Design review of a minibinder against a DUF6285 domain-containing protein

The target is a DUF6285 domain-containing protein from Pseudomonadota, and the sequence may cover only one domain of it.

Target sequence: MLGEPTAKQLVEATAGFLEKVAIPQLEGHAAFHARVAANVLAIVARELELGPAAADAEAERLAQLLGGDGPLDAQRRDLCARLTKGEMTLETPGLADHLLATAIDRVRIEQPNYGSFKRL

Starting binder: MKELVKELRELVNKNASLEEIKNKLDEIVEEYRKEHGLEGEKFVELSKKYALDDVLADRFIRKAKENPDDFDLFVYLFIKIVLSLASMVLSSQ

Here is the predicted structure of the unmutated complex.
Amino acid sequence: MLGEPTAKQLVEATAGFLEKVAIPQLEGHAAFHARVAANVLAIVARELELGPAAADAEAERLAQLLGGDGPLDAQRRDLCARLTKGEMTLETPGLADHLLATAIDRVRIEQPNYGSFKRL
Amino acid sequence: MKELVKELRELVNKNASLEEIKNKLDEIVEEYRKEHGLEGEKFVELSKKYALDDVLADRFIRKAKENPDDFDLFVYLFIKIVLSLASMVLSSQ
């Protein structure tokens, strides 16, 4: 509703409290777990911000790839079934590109500054 | 893992054969599975099948050469795609 905080705003406010107020006043075990919690909340905030567009794009790619439409969950199950039956393979036009686009969206939400291999 | 990724980068840079690059990618996926405790005979079998897939390897090589500053990211994306495919096929059986 107009004037009410969104879920993203509520998550960001909570993460801000942890980062700016709580963590500086904590030590040891508590500080470590508070940092983990703040990081998890940042992921949730990015899911709320970026997730709907990623889901819409995934559904659109799947509709073209599978030749249909429907809810995203149903299309995901259809893809899994076709892969298991051999009706689709990585040689199917568009499948590899679809998988890459989906993986990129997941990284953008979960680990936008991925750096376990240096500067990612 | 860092040494394996360095070796892969060298293979790509010297335009090694598709087979050499696929074998190194498979080693990288295997190391990732070991580091993360990803077991199960069928899961390992499926993930090796996809790690050695010509289509994925060709696309990895193209992306890595087009975006050399993002090489490590594309290695990570390759791993995630391979493991996701293995998981999807296994869960549908």

All structures and binding effects here are computed estimates that await experimental confirmation.

Applied to the starting design, which is the first reference, M88Y is predicted to strongly disfavor binding. M88, on the binder's last helix, rests against the target's C80 and L83. With tyrosine there, the binder cannot be placed reliably, perhaps because a rigid, bulky ring cannot follow the path of a flexible methionine. The reference stands.

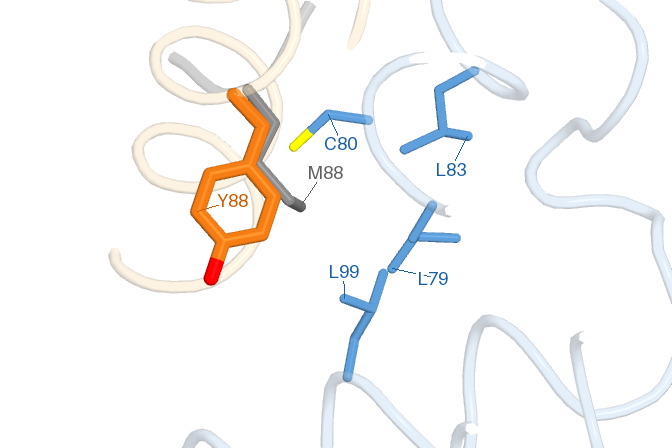
M88Y is shown near the target's L79, C80, L83 and L99, with the old side chain gray, the new one orange and target residues blue. The close-ups each come from a single predicted structure, whose polar contacts are dashed; only those that persist from model to model count as bonds in the text.

Against the reference, L56I is predicted to make a poorer binder. Both side chains, on the binder's fourth helix, touch L90 in a target loop. Elsewhere, binder L73 reaches target F117 and binder K80 pairs with target E110, while binder S92 leaves target T84. These shifts do not clearly explain the loss, though branching next to the backbone may spoil the fit. Leucine stays.

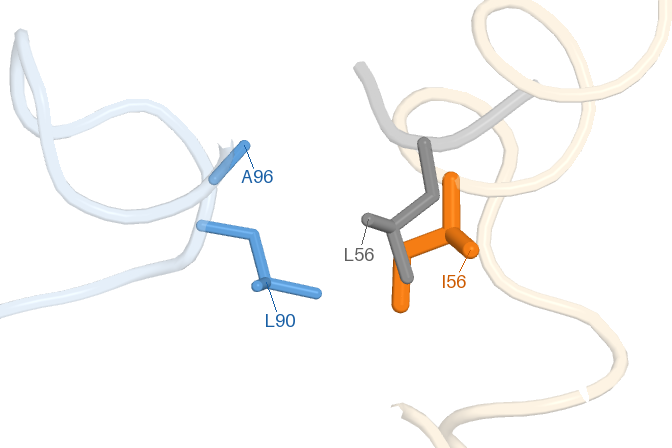
L56I is shown with the target's L90 and A96.

The next candidate is K80R, and modelled binding is enhanced by it. The lysine, on the binder's last helix, has no steady partner, whereas arginine forms a salt bridge with target E110 despite lying near the positive target R106. Binder D69 and D70 also gain hydrogen bonds to target S116, and binder L73 meets target F117. Arginine's longer reach plausibly helps it engage this surface. The candidate becomes the reference.

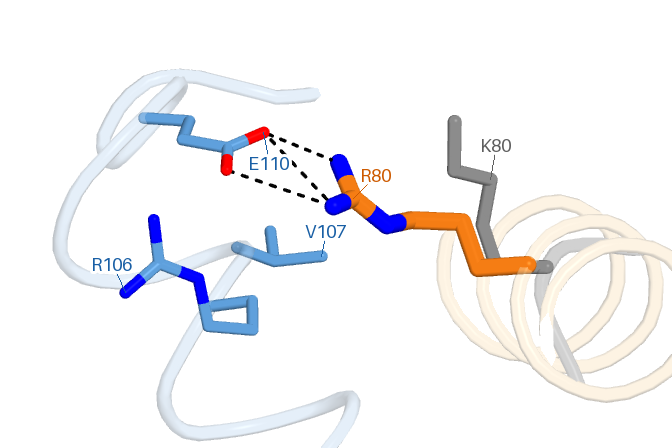
K80R is shown with the target's R106, V107 and E110.

With S92N, the predicted association with the target seems to hold. Near the binder's C terminus, serine touches the target's C80 and T84, while asparagine touches C80 and A81. One small polar residue apparently serves as well as the other at this edge, and the reference keeps serine.

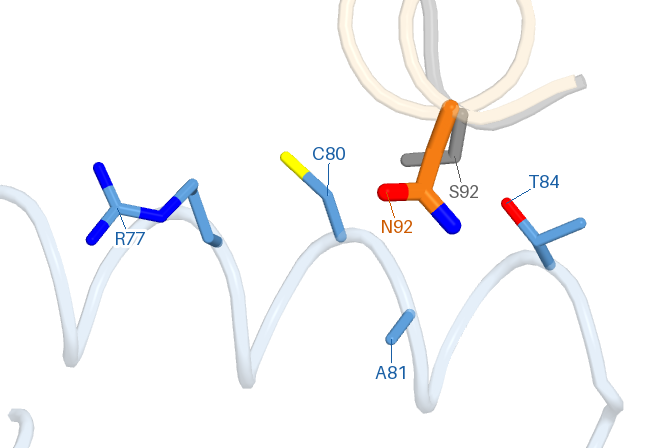
S92N is shown with the target's R77, C80, A81 and T84.

The computed binding call for R80I is essentially no change. Isoleucine gives up the salt bridge to target E110, escapes the like charge of target R106 and settles against target A103. Binder M88 gains target L79, and binder D69 loses its backbone hydrogen bond to target S116. The salt bridge therefore looks dispensable if a nonpolar contact replaces it. The reference keeps arginine.

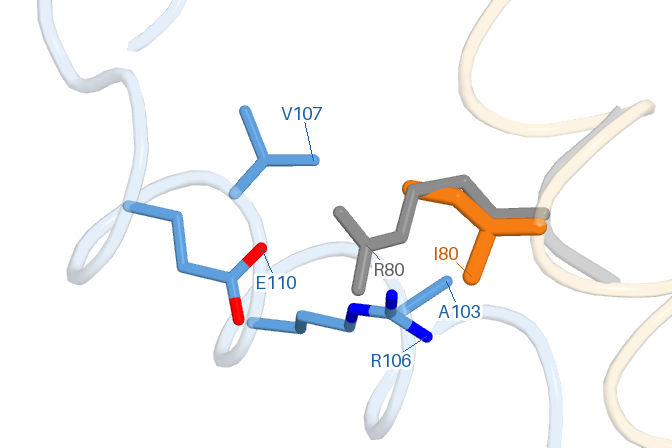
R80I is shown with the target's A103, R106, V107 and E110.

The L56W variant is set against the reference, and its predicted binding is far inferior. Tryptophan keeps leucine's contact with target L90 and extends to target A96, but binder Y50 loses its hold on L90. The large ring probably disturbs the binder residues gathered around that leucine. The change is dropped.

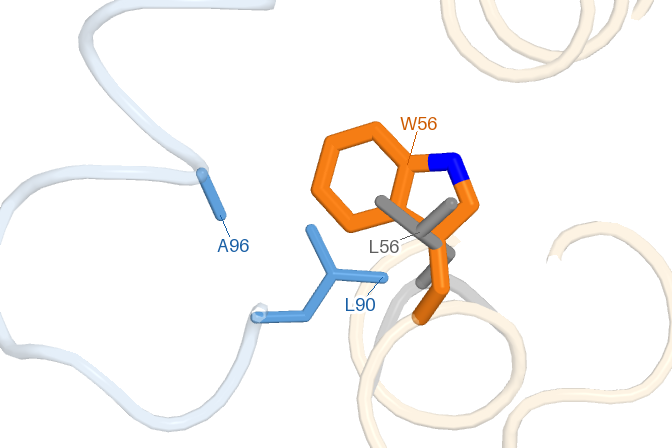
L56W is shown with the target's L90 and A96.

Applied to the reference, L85K heavily disfavors binding in the model. L85 lies on the binder's last helix against the target's L90 and L99, and the lysine variant has no dependable bound position. The likely cause is a charge forced among leucines that cannot compensate for its lost water. L85 is retained.

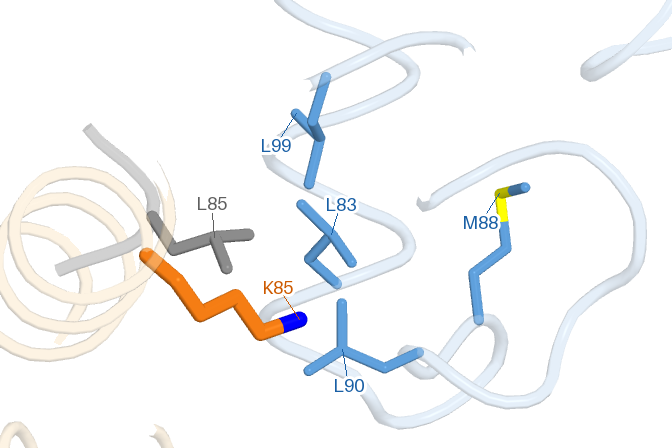
L85K is shown with the target's L83, M88, L90 and L99.

Together, N67F and Y76H are predicted to make a better binder than the reference. In the loop before the binder's last helix, N67 has no steady partner, while phenylalanine lies against target R119, whose flat charged group suits an aromatic ring. On that helix, histidine keeps the tyrosine's hydrogen bond to target Q111 and its contact with Y114, but not with V107. Binder R80 gains a hydrogen bond to target Q111 and binder M88 reaches target L79, while binder D70 loses its bond to target S116. The credit cannot be divided between the changes, and both enter the reference.

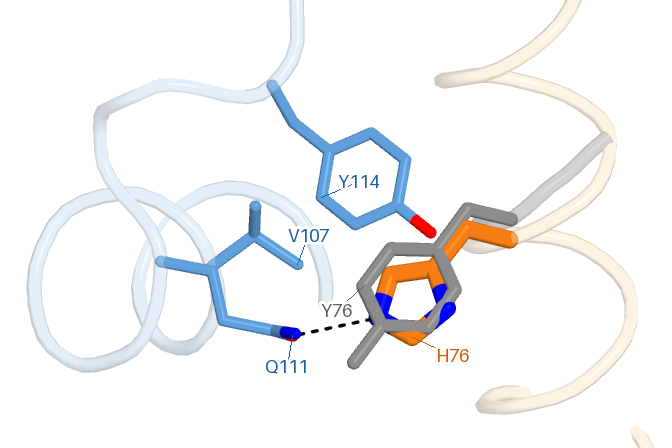
Y76H is shown with the target's V107, Q111 and Y114.

S92N is examined on this new reference, and computed binding is essentially unaffected. Asparagine keeps the contacts with the target's C80 and T84 but lacks serine's hydrogen bond to the C80 backbone, and binder L77 picks up target V107. That hydrogen bond appears not to be critical. Serine remains.

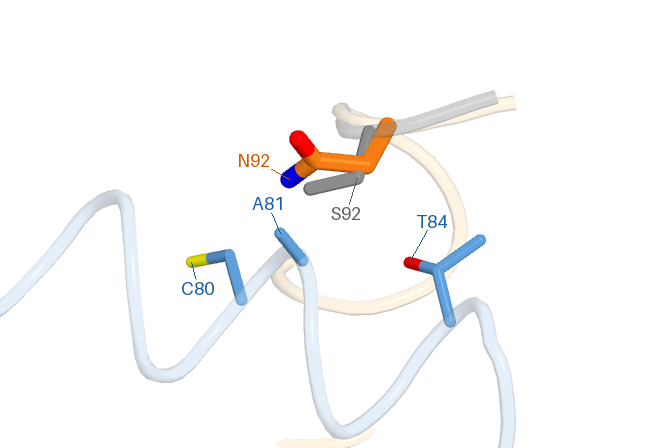
S92N is shown with the target's C80, A81 and T84.

With L77E, the modelled association deteriorates sharply. L77, on the binder's last helix, sits against L100, A103 and I104 on a target helix. Glutamate leaves the binder's placement uncertain, presumably because this nonpolar patch offers a carboxylate no partner. The reference is unchanged.

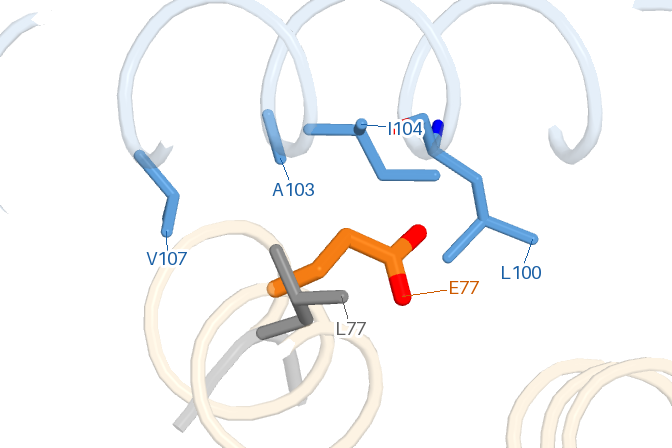
L77E is shown with the target's L100, A103, I104 and V107.

The predicted call for D53S is no appreciable change. D53, in the loop before the binder's fourth helix, leans on target L90, which the shorter serine only grazes. Binder S92 gains a hydrogen bond to the backbone of target A81. The aspartate's contact and charge seem to matter little, but the reference keeps it.

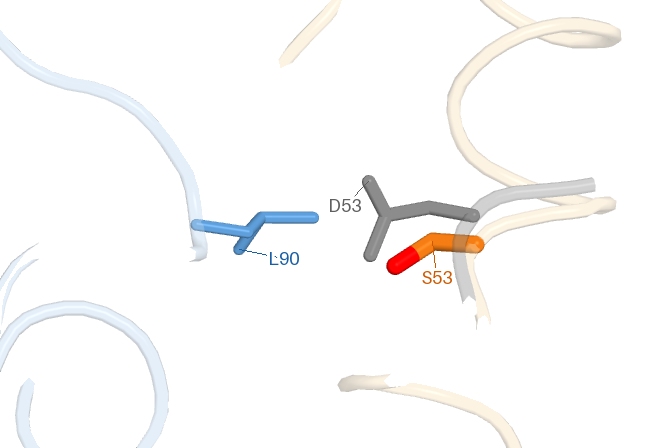
D53S is shown with the target's L90.

The candidate combining D53E and R59F is compared with the reference, and its predicted binding is much weaker. Glutamate still touches target L90. On the binder's fourth helix, R59 contacts target A96 and forms a salt bridge with D97; phenylalanine loses that bridge and lies against A96, D97 and L100. Binder V89 also loses its backbone hydrogen bond to target T84. A ring beside an unpaired aspartate may be costly, but neither change is tested alone. Both are dropped.

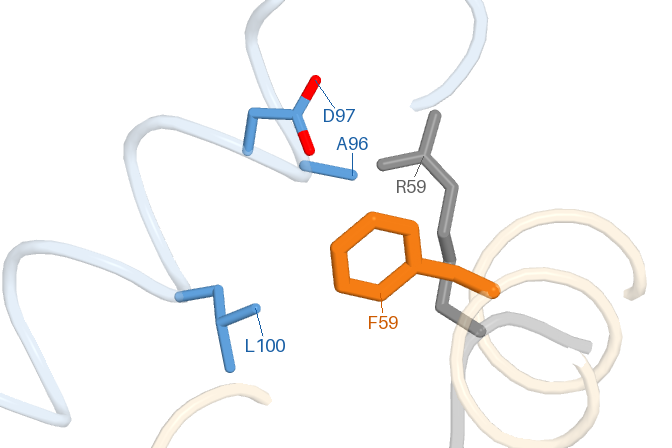
R59F is shown with the target's A96, D97 and L100.

Applied to the reference, L56V is expected to disfavor binding. Valine still touches target L90, and binder L77 gains target V107, so the contacts alone do not explain the loss. Since isoleucine and tryptophan also fall short, the position seems to need leucine's particular length and shape. L56 stays.

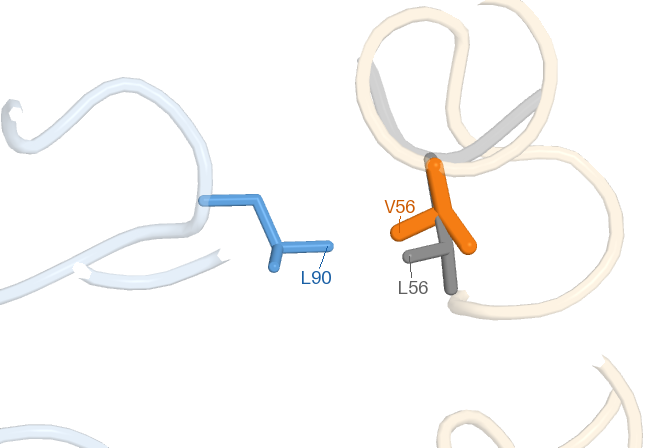
L56V is shown with the target's L90.

Against the reference, L73K is predicted to give a poorer binder. Early in the binder's last helix, L73 touches the target's loop residues Y114 and F117. Lysine keeps only Y114, and binder M88 loses target L79. A charged tip is probably a poor substitute for leucine against the F117 ring. The change is not kept.

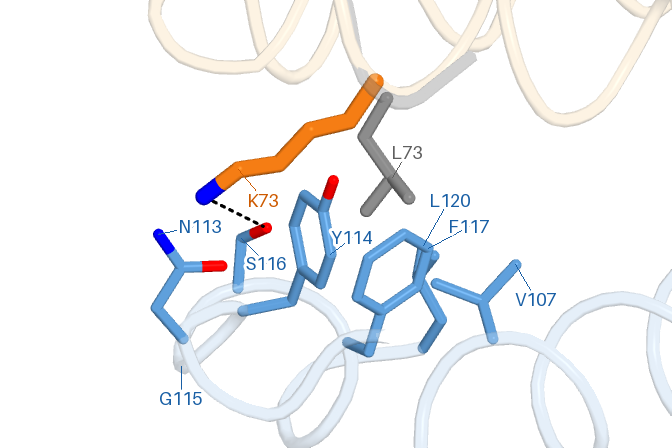
L73K is shown with the target's V107, Y114, F117 and neighboring loop residues.

Next comes L85Q, and modelled binding is greatly diminished by it. In this reference, leucine contacts the target's L83, L90 and L99, whereas glutamine merely brushes L83 and L99. Binder I81 gains target A103, but binder M88 loses target L79 and L83, and binder V89 also loses L83. Taken with the lysine result, this suggests that even uncharged polarity unsettles the cluster. L85 remains.

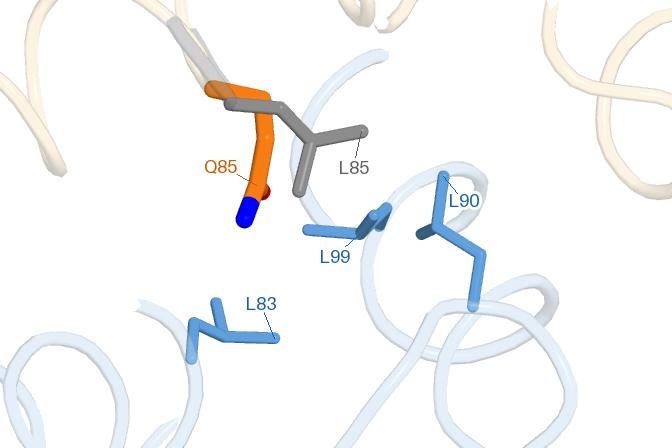
L85Q is shown with the target's L83, L90 and L99.

With D53W and V89W together, the predicted association seems to deteriorate severely. In the reference, binder D53 touches target L90, while V89, late in the binder's last helix, touches target L83 and makes a backbone hydrogen bond to T84. The candidate yields no trustworthy arrangement of the complex. Crowding is plausible, though either tryptophan or both could be responsible. Neither is carried forward.

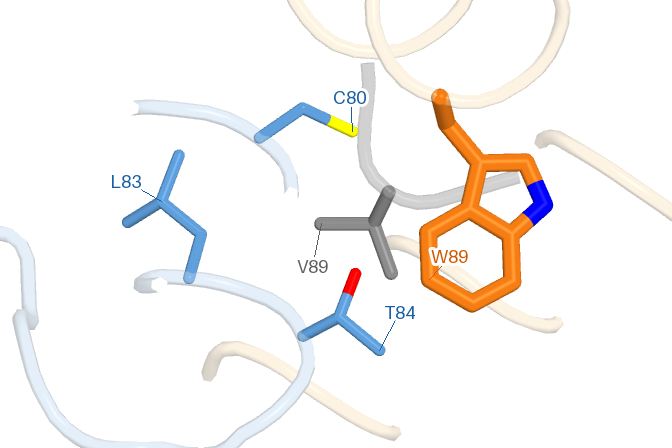
V89W is shown with the target's C80, L83 and T84.

The computed call for L73Q is a loss. Like lysine, glutamine keeps target Y114 but gives up F117, and binder M88 again leaves target L79. Because a neutral residue repeats the pattern, lost nonpolar contact is a likelier explanation than charge alone. The reference keeps leucine.

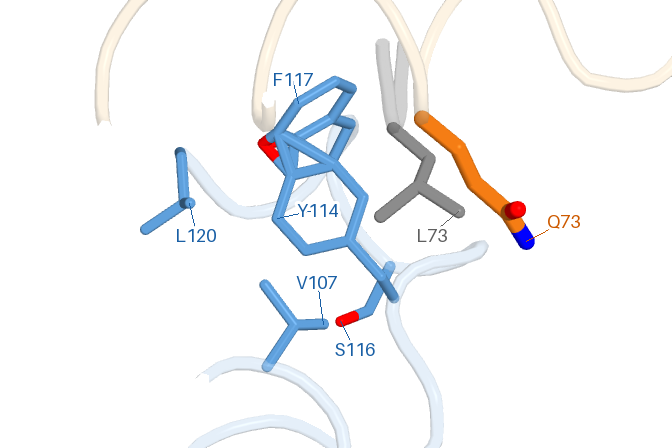
L73Q is shown with the target's V107, Y114, S116, F117 and L120.

The I81Y variant is set against the reference, and its binding is predicted to be far inferior. I81, midway along the binder's last helix, fits against the target's L99 and L100. With tyrosine, the model cannot settle on a bound position, which suggests too little room for a large ring with a polar tip. Isoleucine stays.

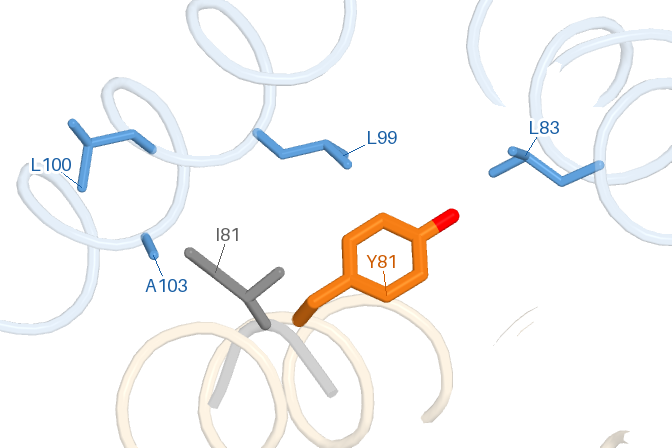
I81Y is shown with the target's L83, L99, L100 and A103.

Applied to the reference, R59M is predicted to favor binding. Methionine gives up the salt bridge with target D97, keeps A96 and adds L100. Binder L77 gains target V107, while binder M88 loses target L79. A flexible nonpolar chain seems to suit this spot better than a charged one. Phenylalanine also reaches L100, so its poor showing may reflect its rigid shape or the accompanying D53E rather than the missing salt bridge. This candidate becomes the reference.

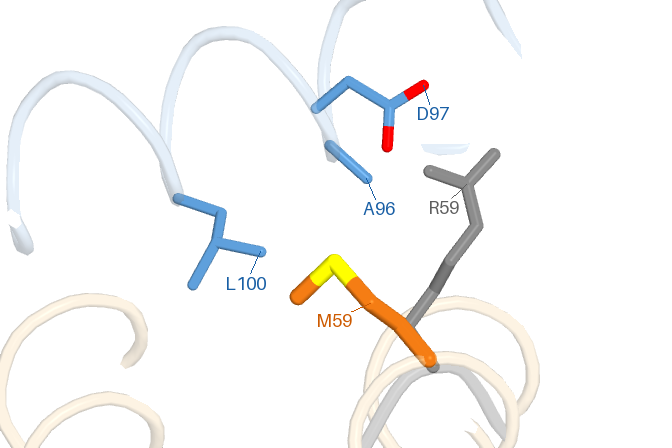
R59M is shown with the target's A96, D97 and L100.

The best design carries R59M, N67F, Y76H and K80R. It is predicted to bind far better than the starting design, and its interface is modelled with confidence.

Final binder: MKELVKELRELVNKNASLEEIKNKLDEIVEEYRKEHGLEGEKFVELSKKYALDDVLADMFIRKAKEFPDDFDLFVHLFIRIVLSLASMVLSSQ

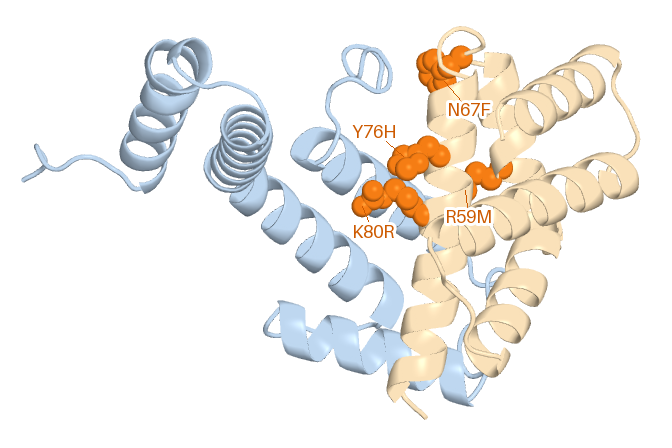
The whole final complex is shown with the target pale blue, the binder pale orange and the side chains that differ from the start as orange spheres.

The predictions favor a binder whose last helix lays nonpolar side chains of moderate size along the target. Binder L77 covers target L100, A103, I104 and V107; binder I81 meets target L99 and L100; binder L85 meets target L90 and L99; and binder M88 meets target C80 and L83. Flanking this core, they favor leucine at binder 56 against target L90, methionine at 59 against target A96 and L100, and leucine at 73 against target Y114 and F117.

Toward the target's C terminus, the predictions favor binder F67 and H76 as a pair, with the former against target R119 and L120 and the latter against target Q111 and Y114. Binder position 80 appears to need a side chain that engages the target, whether arginine reaching E110 or isoleucine reaching A103. There is also latitude at binder 53, which accepts serine, and at 92, which accepts asparagine.

The changes to avoid, on these predictions, are polar or charged residues at binder 73 and 85, an acid at 77, large rings at 56, 81 and 88, and isoleucine or valine at 56. The pairs D53E with R59F and D53W with V89W are also disfavored, although their individual effects remain unknown.